Side-chain chemistry at the surface of a Campylobacterota PIN domain

A binder for this site on a PIN domain-containing protein from Campylobacterota must cover exposed hydrophobic side chains interspersed with lysines, arginines and polar groups. The problem is to bury the former without leaving the latter stripped of water and unpaired. All structures and binding outcomes described here come from calculation, not experiment.

Target sequence: MVIDTDTMSYYLRGVESVKEHFIKHQNELASTTINYAEIIYGLTKRDNKKYLPKVEMIFENIKIYDFDKKSATVFATLKVEMQTKGIIVADMDLMIASIAIANGEKIISNNIKHFSKIEKLDVESWVRNV

Starting binder, a 90-residue minibinder: QSPFEIALRLMDALMAAIAAAFAAAAGLSPDFTFDDYFWGSESSIRRHSRSDDDEDDLELYERFSKLFQEFARLLRRFLRRERRRRRRRQ

The binder meets the target mainly through helices 1, 2 and 4. Each variant is compared with the template, the best design up to that point, and every swap is made in the binder.

The first variant is F4I/Q69V/R83H. Phe4 lies against the target's Ile58, Asn61 and Ile62, Gln69 grazes its Pro53, and Arg83 hydrogen-bonds to its Asn61 and Glu60 backbone. Predicted affinity is much lower, with no reliable pose. Shortening contacts on both helices 1 and 4 may loosen this end of the interface.

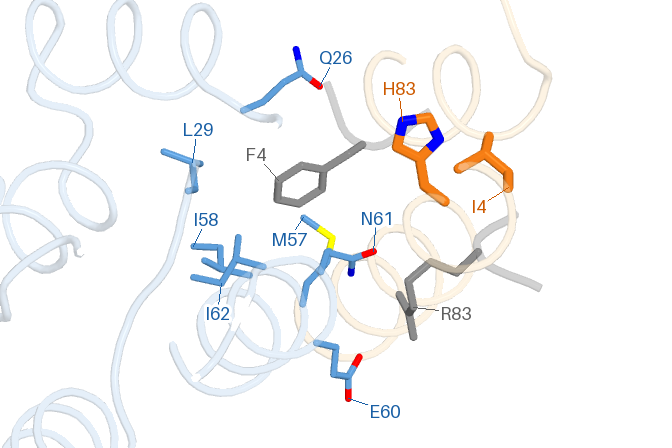
F4I/R83H overlaid on the template's pose near target Glu60, Asn61 and Ile62, with old side chains gray, new ones orange and target residues blue. Dashes in these pictures mark polar contacts in a single prediction; some don't hold up in repeat predictions, and the text doesn't count them.

F4D/R83K changes the same nonpolar contact and hydrogen-bond donor. The calculation strongly disfavors it and again finds no dependable placement. Aspartate plausibly suits the target's isoleucines poorly, while lysine lacks arginine's spread of donors.

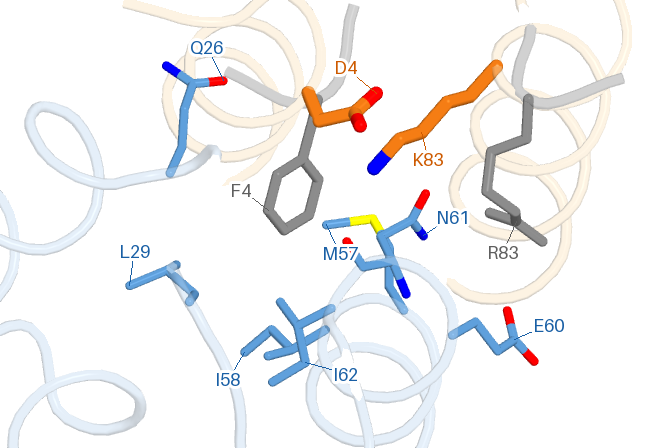
F4D/R83K overlaid on the template's pose near target Ile58, Glu60 and Asn61.

L75M/R76K alters two helix 4 residues resting on the target's Met57, with Arg76 also touching its Glu56 and pairing with Glu60. Predicted affinity is lower. The new side chains preserve these contacts, but binder Ala7 and Leu8 leave Met57, suggesting poorer packing around it.

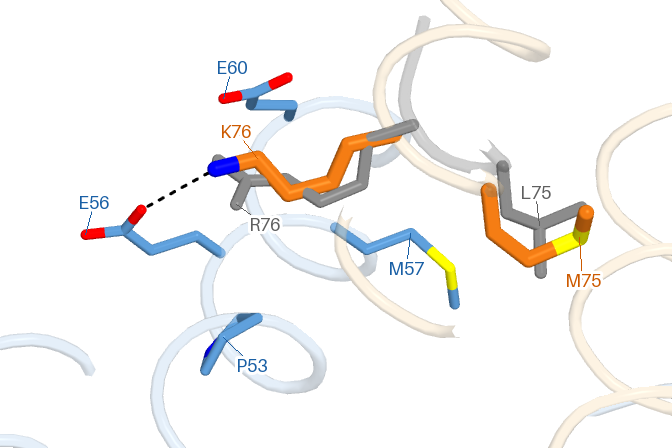
L75M/R76K beside target Glu56, Met57 and Glu60.

In A7V/G40F/F68Y, Ala7 starts against the target's Met57, the Gly40 backbone bonds to its Lys50, and Phe68 covers its Pro53. The calculation disfavors this variant by a wide margin. Val7 and Tyr68 keep their partners, but Phe40 makes only glancing contact, and target Lys50 loses hydrogen bonds to both position 40 and Tyr61. Added bulk may be responsible.

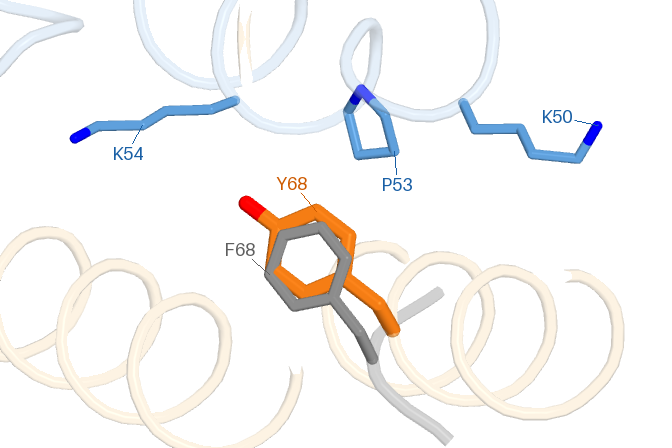
F68Y near target Lys50, Pro53 and Lys54.

G40L/R76A replaces that same loop glycine and the arginine paired with the target's Glu60. Predicted affinity is higher, and this becomes the template. Leu40 has no persistent partner and Ala76 touches only target Met57, while binder Phe4 gains target Gln26 and Arg9 gains Ile23. The contacts do not clearly explain the gain, but the Arg76 salt bridge appears dispensable.

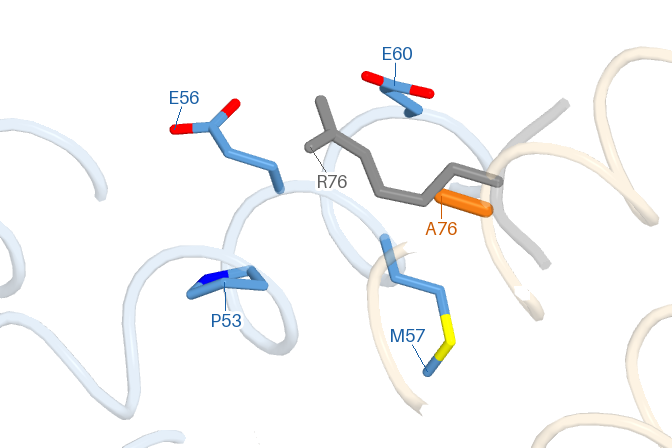
R76A near target Glu56, Met57 and Glu60.

L8R/A72K/R83F involves Leu8, on the target's Ile23; Ala72, against its Pro53 and Lys54; and Arg83, bonded to its Glu60 and Asn61. Computed affinity falls steeply, and the pose becomes uncertain. Probably the new positive charges fit badly in nonpolar contacts near target lysines, while phenylalanine cannot replace arginine's bonds.

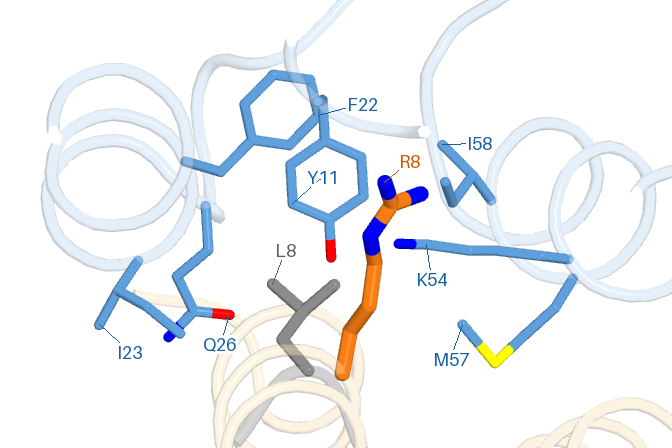
L8R overlaid on the template's pose near target Tyr11, Phe22 and Ile23.

F34Q/D35A lies in helix 2, where Phe34 contacts the target's Tyr51 and Asp35 holds its Arg13 through a salt bridge and a backbone hydrogen bond. It is disfavored by the calculation. Gln34 only skims the surface, and Ala35 retains the backbone bond without the charge pair. Either loss could contribute.

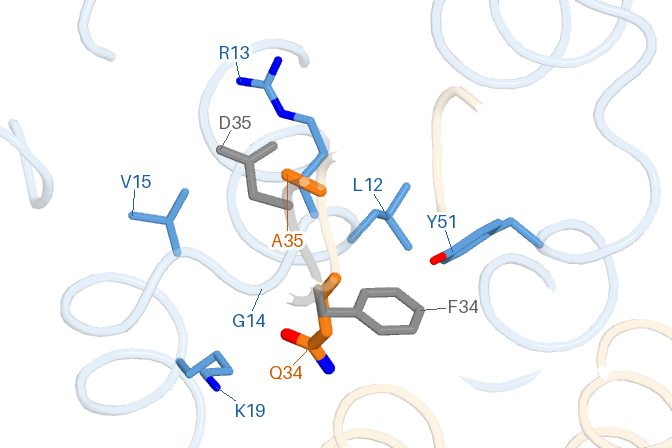
F34Q/D35A near target Arg13, Gly14 and Tyr51.

M15E/Y37F/W39D changes Met15, loosely touching the target's Tyr11 to Gly14 stretch and Lys54; Tyr37, brushing its Tyr51; and Trp39, lying on its Arg13 and Arg46. The calculation favors this variant, which is carried forward. Glu15 forms salt bridges with target Lys19 and Lys54, Phe37 remains peripheral, and Asp39 has no stable partner. Adding acids beside a basic surface is a likely benefit, although no swap is isolated.

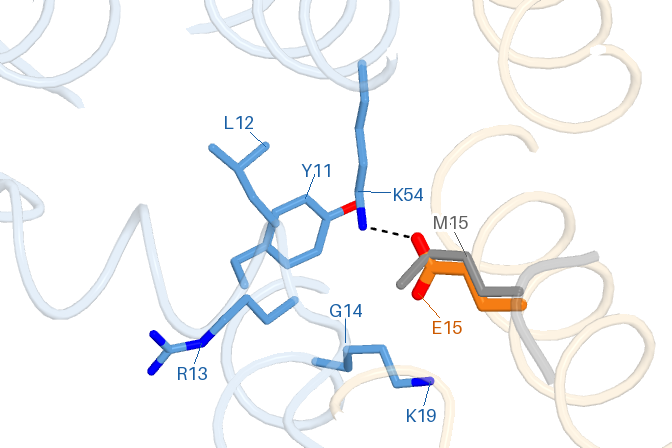
M15E near target Lys19 and Lys54.

F37V/F38V replaces one ring at the edge of the target's Tyr51 and another seated on its Arg13 and Tyr51. Predicted affinity is far lower. Val37 makes no lasting contact and Val38 reaches only target Lys50. Valine seems too short to fill this space, and its branching may also strain the helix.

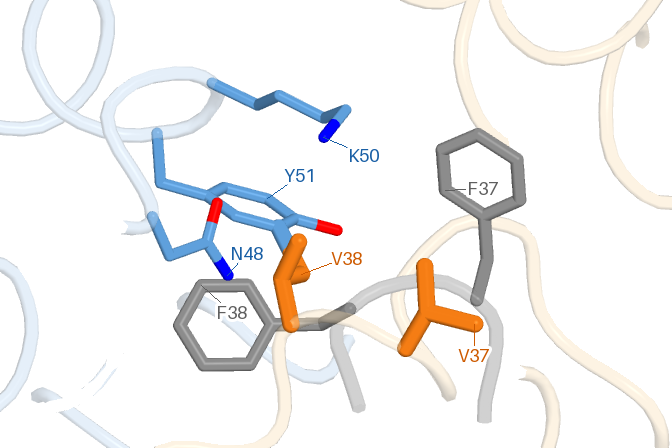
F37V/F38V near target Asn48, Lys50 and Tyr51, with the old binder overlaid on the new pose.

In E15Y/L79N, the original glutamate pairs with the target's Lys19 and Lys54, and the leucine rests on its Met57 and Asn61. The result is heavily disfavored by the calculation. Tyr15 contacts target Tyr51, Lys54 and the Lys50 backbone, and Asn79 bonds to Asn61. These gains apparently cannot repay the lost charge pairs and nonpolar cover on Met57.

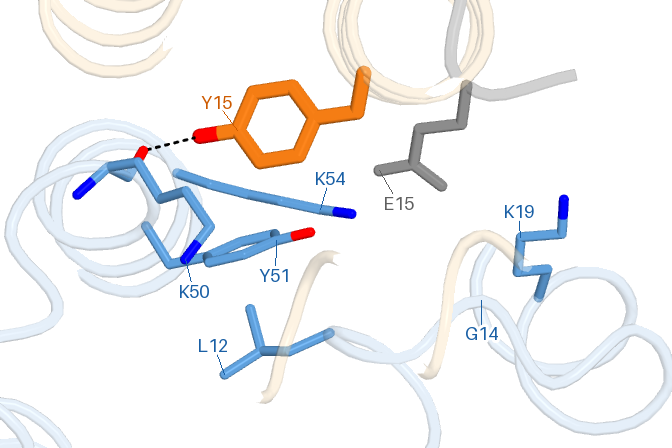
E15Y near target Lys19, Tyr51 and Lys54.

D35N/Q69W alters the aspartate bound to the target's Arg13 and the glutamine lying over its Lys50 and Pro53. Predicted affinity is essentially unchanged, and the template stays. Asn35 keeps the backbone bond and packing without the salt bridge, while Trp69 meets the same partners as glutamine. The charge at 35 may be inessential, unless the two swaps offset each other.

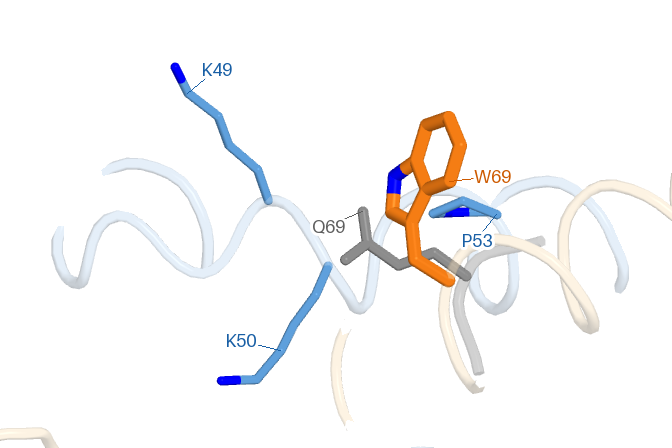
Q69W near target Lys49, Lys50 and Pro53.

D12W/E15W/R83H replaces Asp12, against the target's Lys19; Glu15, paired with its Lys19 and Lys54; and Arg83, bonded to its Glu60 and Asn61. Predicted affinity drops sharply, and no trustworthy pose emerges. Two bulky rings in place of acids may crowd the lysines, though the loss of Arg83 could matter as much.

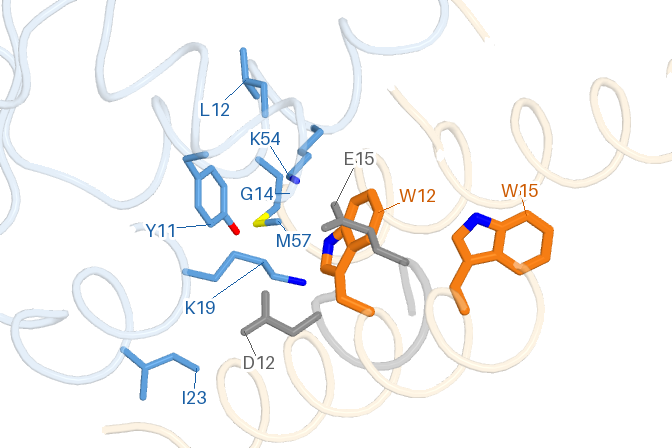
D12W/E15W overlaid on the template's pose near target Lys19 and Lys54.

S2V/E5K/L79K concerns Ser2, hydrogen-bonded to the target's Gln26; Glu5, against its Ile23 and Gln26; and Leu79, on its Met57 and Asn61. Computed affinity is much lower. Val2 loses the bond, Lys5 keeps its neighbors, and Lys79 trades target Met57 for Glu60 as binder Arg83 releases Asn61. As with asparagine, a polar residue at 79 may leave Met57 poorly covered.

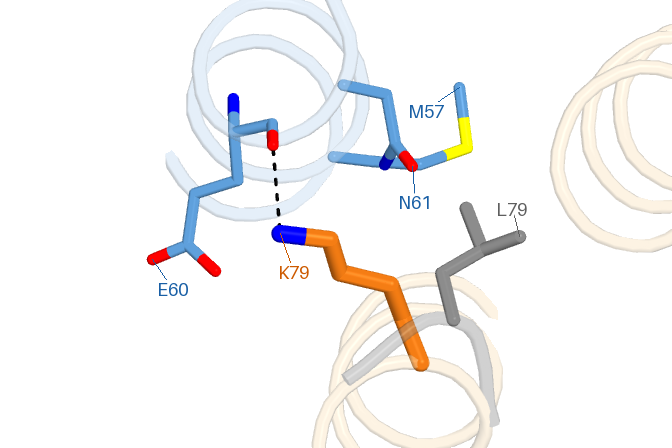
L79K beside target Met57, Glu60 and Asn61.

S2T/S29G/F34Q changes the serine bonded to the target's Gln26, a loop serine without a regular partner, and Phe34, now on the target's Arg13 and Tyr51. It is favored by the calculation and becomes the template. Thr2 keeps the bond and adds packing, Gly29 stays free, and Gln34 lies on target Arg13 and Gly14. Binder Glu15 exchanges target Lys19 for Tyr51, and the Phe37 backbone bonds to Lys50. F34Q's earlier setback may therefore reflect D35A or the different template.

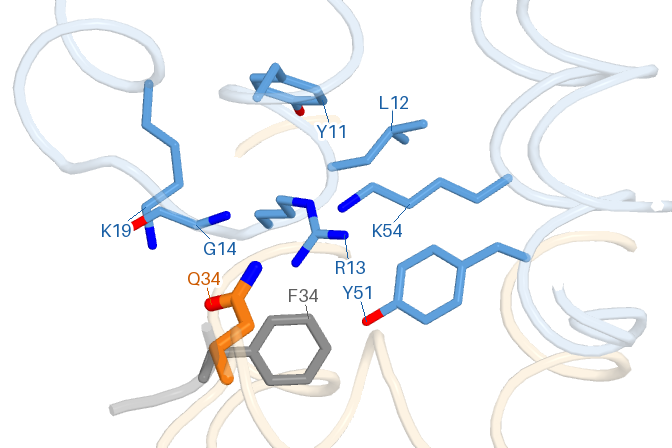
F34Q near target Arg13, Gly14 and Tyr51.

In F68H/Q69M, Phe68 begins on the target's Lys50 and Tyr51, and Gln69 on its Lys50 and Pro53. Predicted affinity is far lower. The binder shifts, both new residues contact target Pro53 instead of Lys50, and helix 1 loses contacts with Ile23. The smaller, more polar histidine may fail to hold the phenylalanine's place.

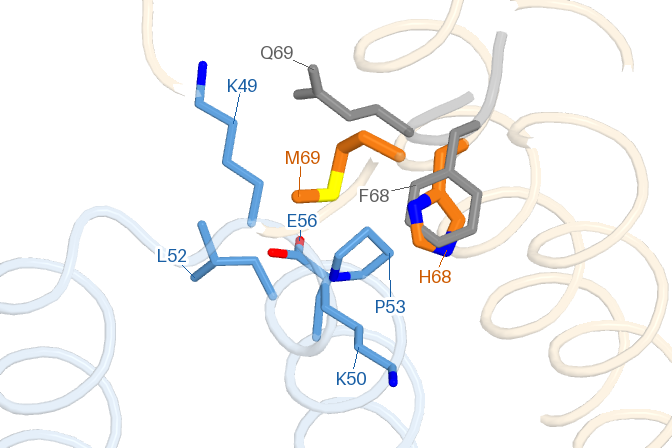
F68H/Q69M near target Lys50, Pro53 and Glu56, with the old binder overlaid on the new pose.

A16R/S65A/F68H combines the same ring replacement with swaps at Ala16, which has no regular partner, and Ser65, which touches the target's Lys50. The calculation disfavors it. Arg16 pairs with target Glu16, but Ala65 scarcely reaches Lys50 and His68 moves to Lys54. Weaker packing on the target's Lys50 and Tyr51 again offers a plausible explanation.

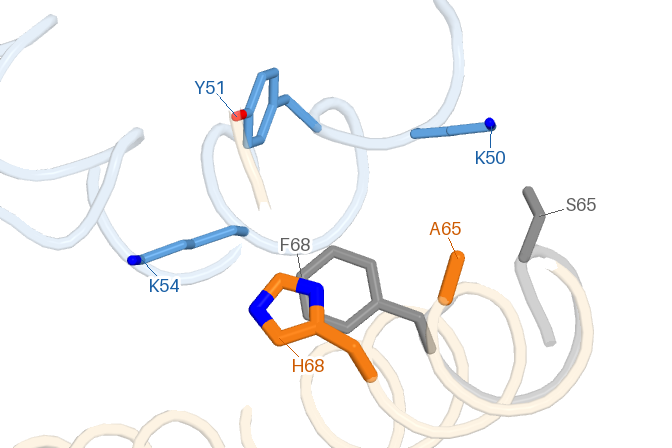
S65A/F68H near target Lys50, Tyr51 and Lys54.

The best design thus carries S2T/M15E/S29G/F34Q/Y37F/W39D/G40L/R76A. Its predicted affinity is far higher than that of the start, and its interface is modelled with confidence. In this complex, Asp39 pairs with the target's Arg13 and Arg46, and the Leu40 backbone bonds to its Lys50.

Final sequence: QTPFEIALRLMDALEAAIAAAFAAAAGLGPDFTQDDFFDLSESSIRRHSRSDDDEDDLELYERFSKLFQEFARLLARFLRRERRRRRRRQ

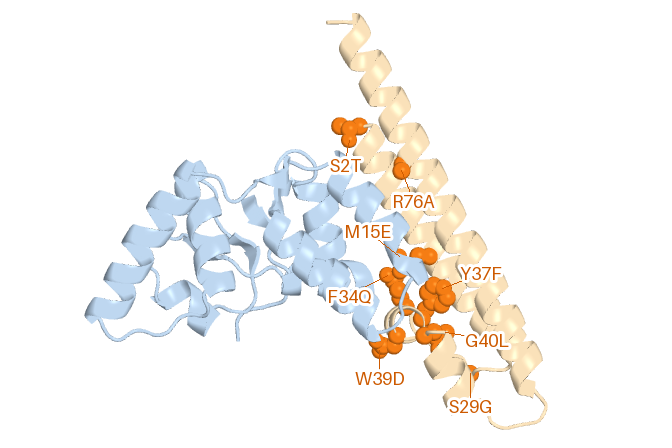
The final complex, with the target pale blue, the binder pale orange and side chains that differ from the start as orange spheres.

Because swaps always came in groups, individual preferences remain inferences. The predictions favor phenylalanines at binder positions 37, 38 and 68 around the target's Lys50 and Tyr51, with acids at 15 and 39 facing its Lys54, Arg13 and Arg46. Elsewhere they favor nonpolar contacts from Phe4 to target Ile62, from Leu8 to Ile23, and from Leu75, Ala76 and Leu79 to Met57. A small hydroxyl-bearing residue at 2 suits target Gln26, and arginine at 83 suits Asn61; every variant replacing that arginine lacks a reliable pose, though each also alters helix 1. The calculations argue against shrinking the rings at 4, 37, 38 and 68, putting polar residues at 8 or 79, and exchanging the acids of helix 1 for bulky aromatics.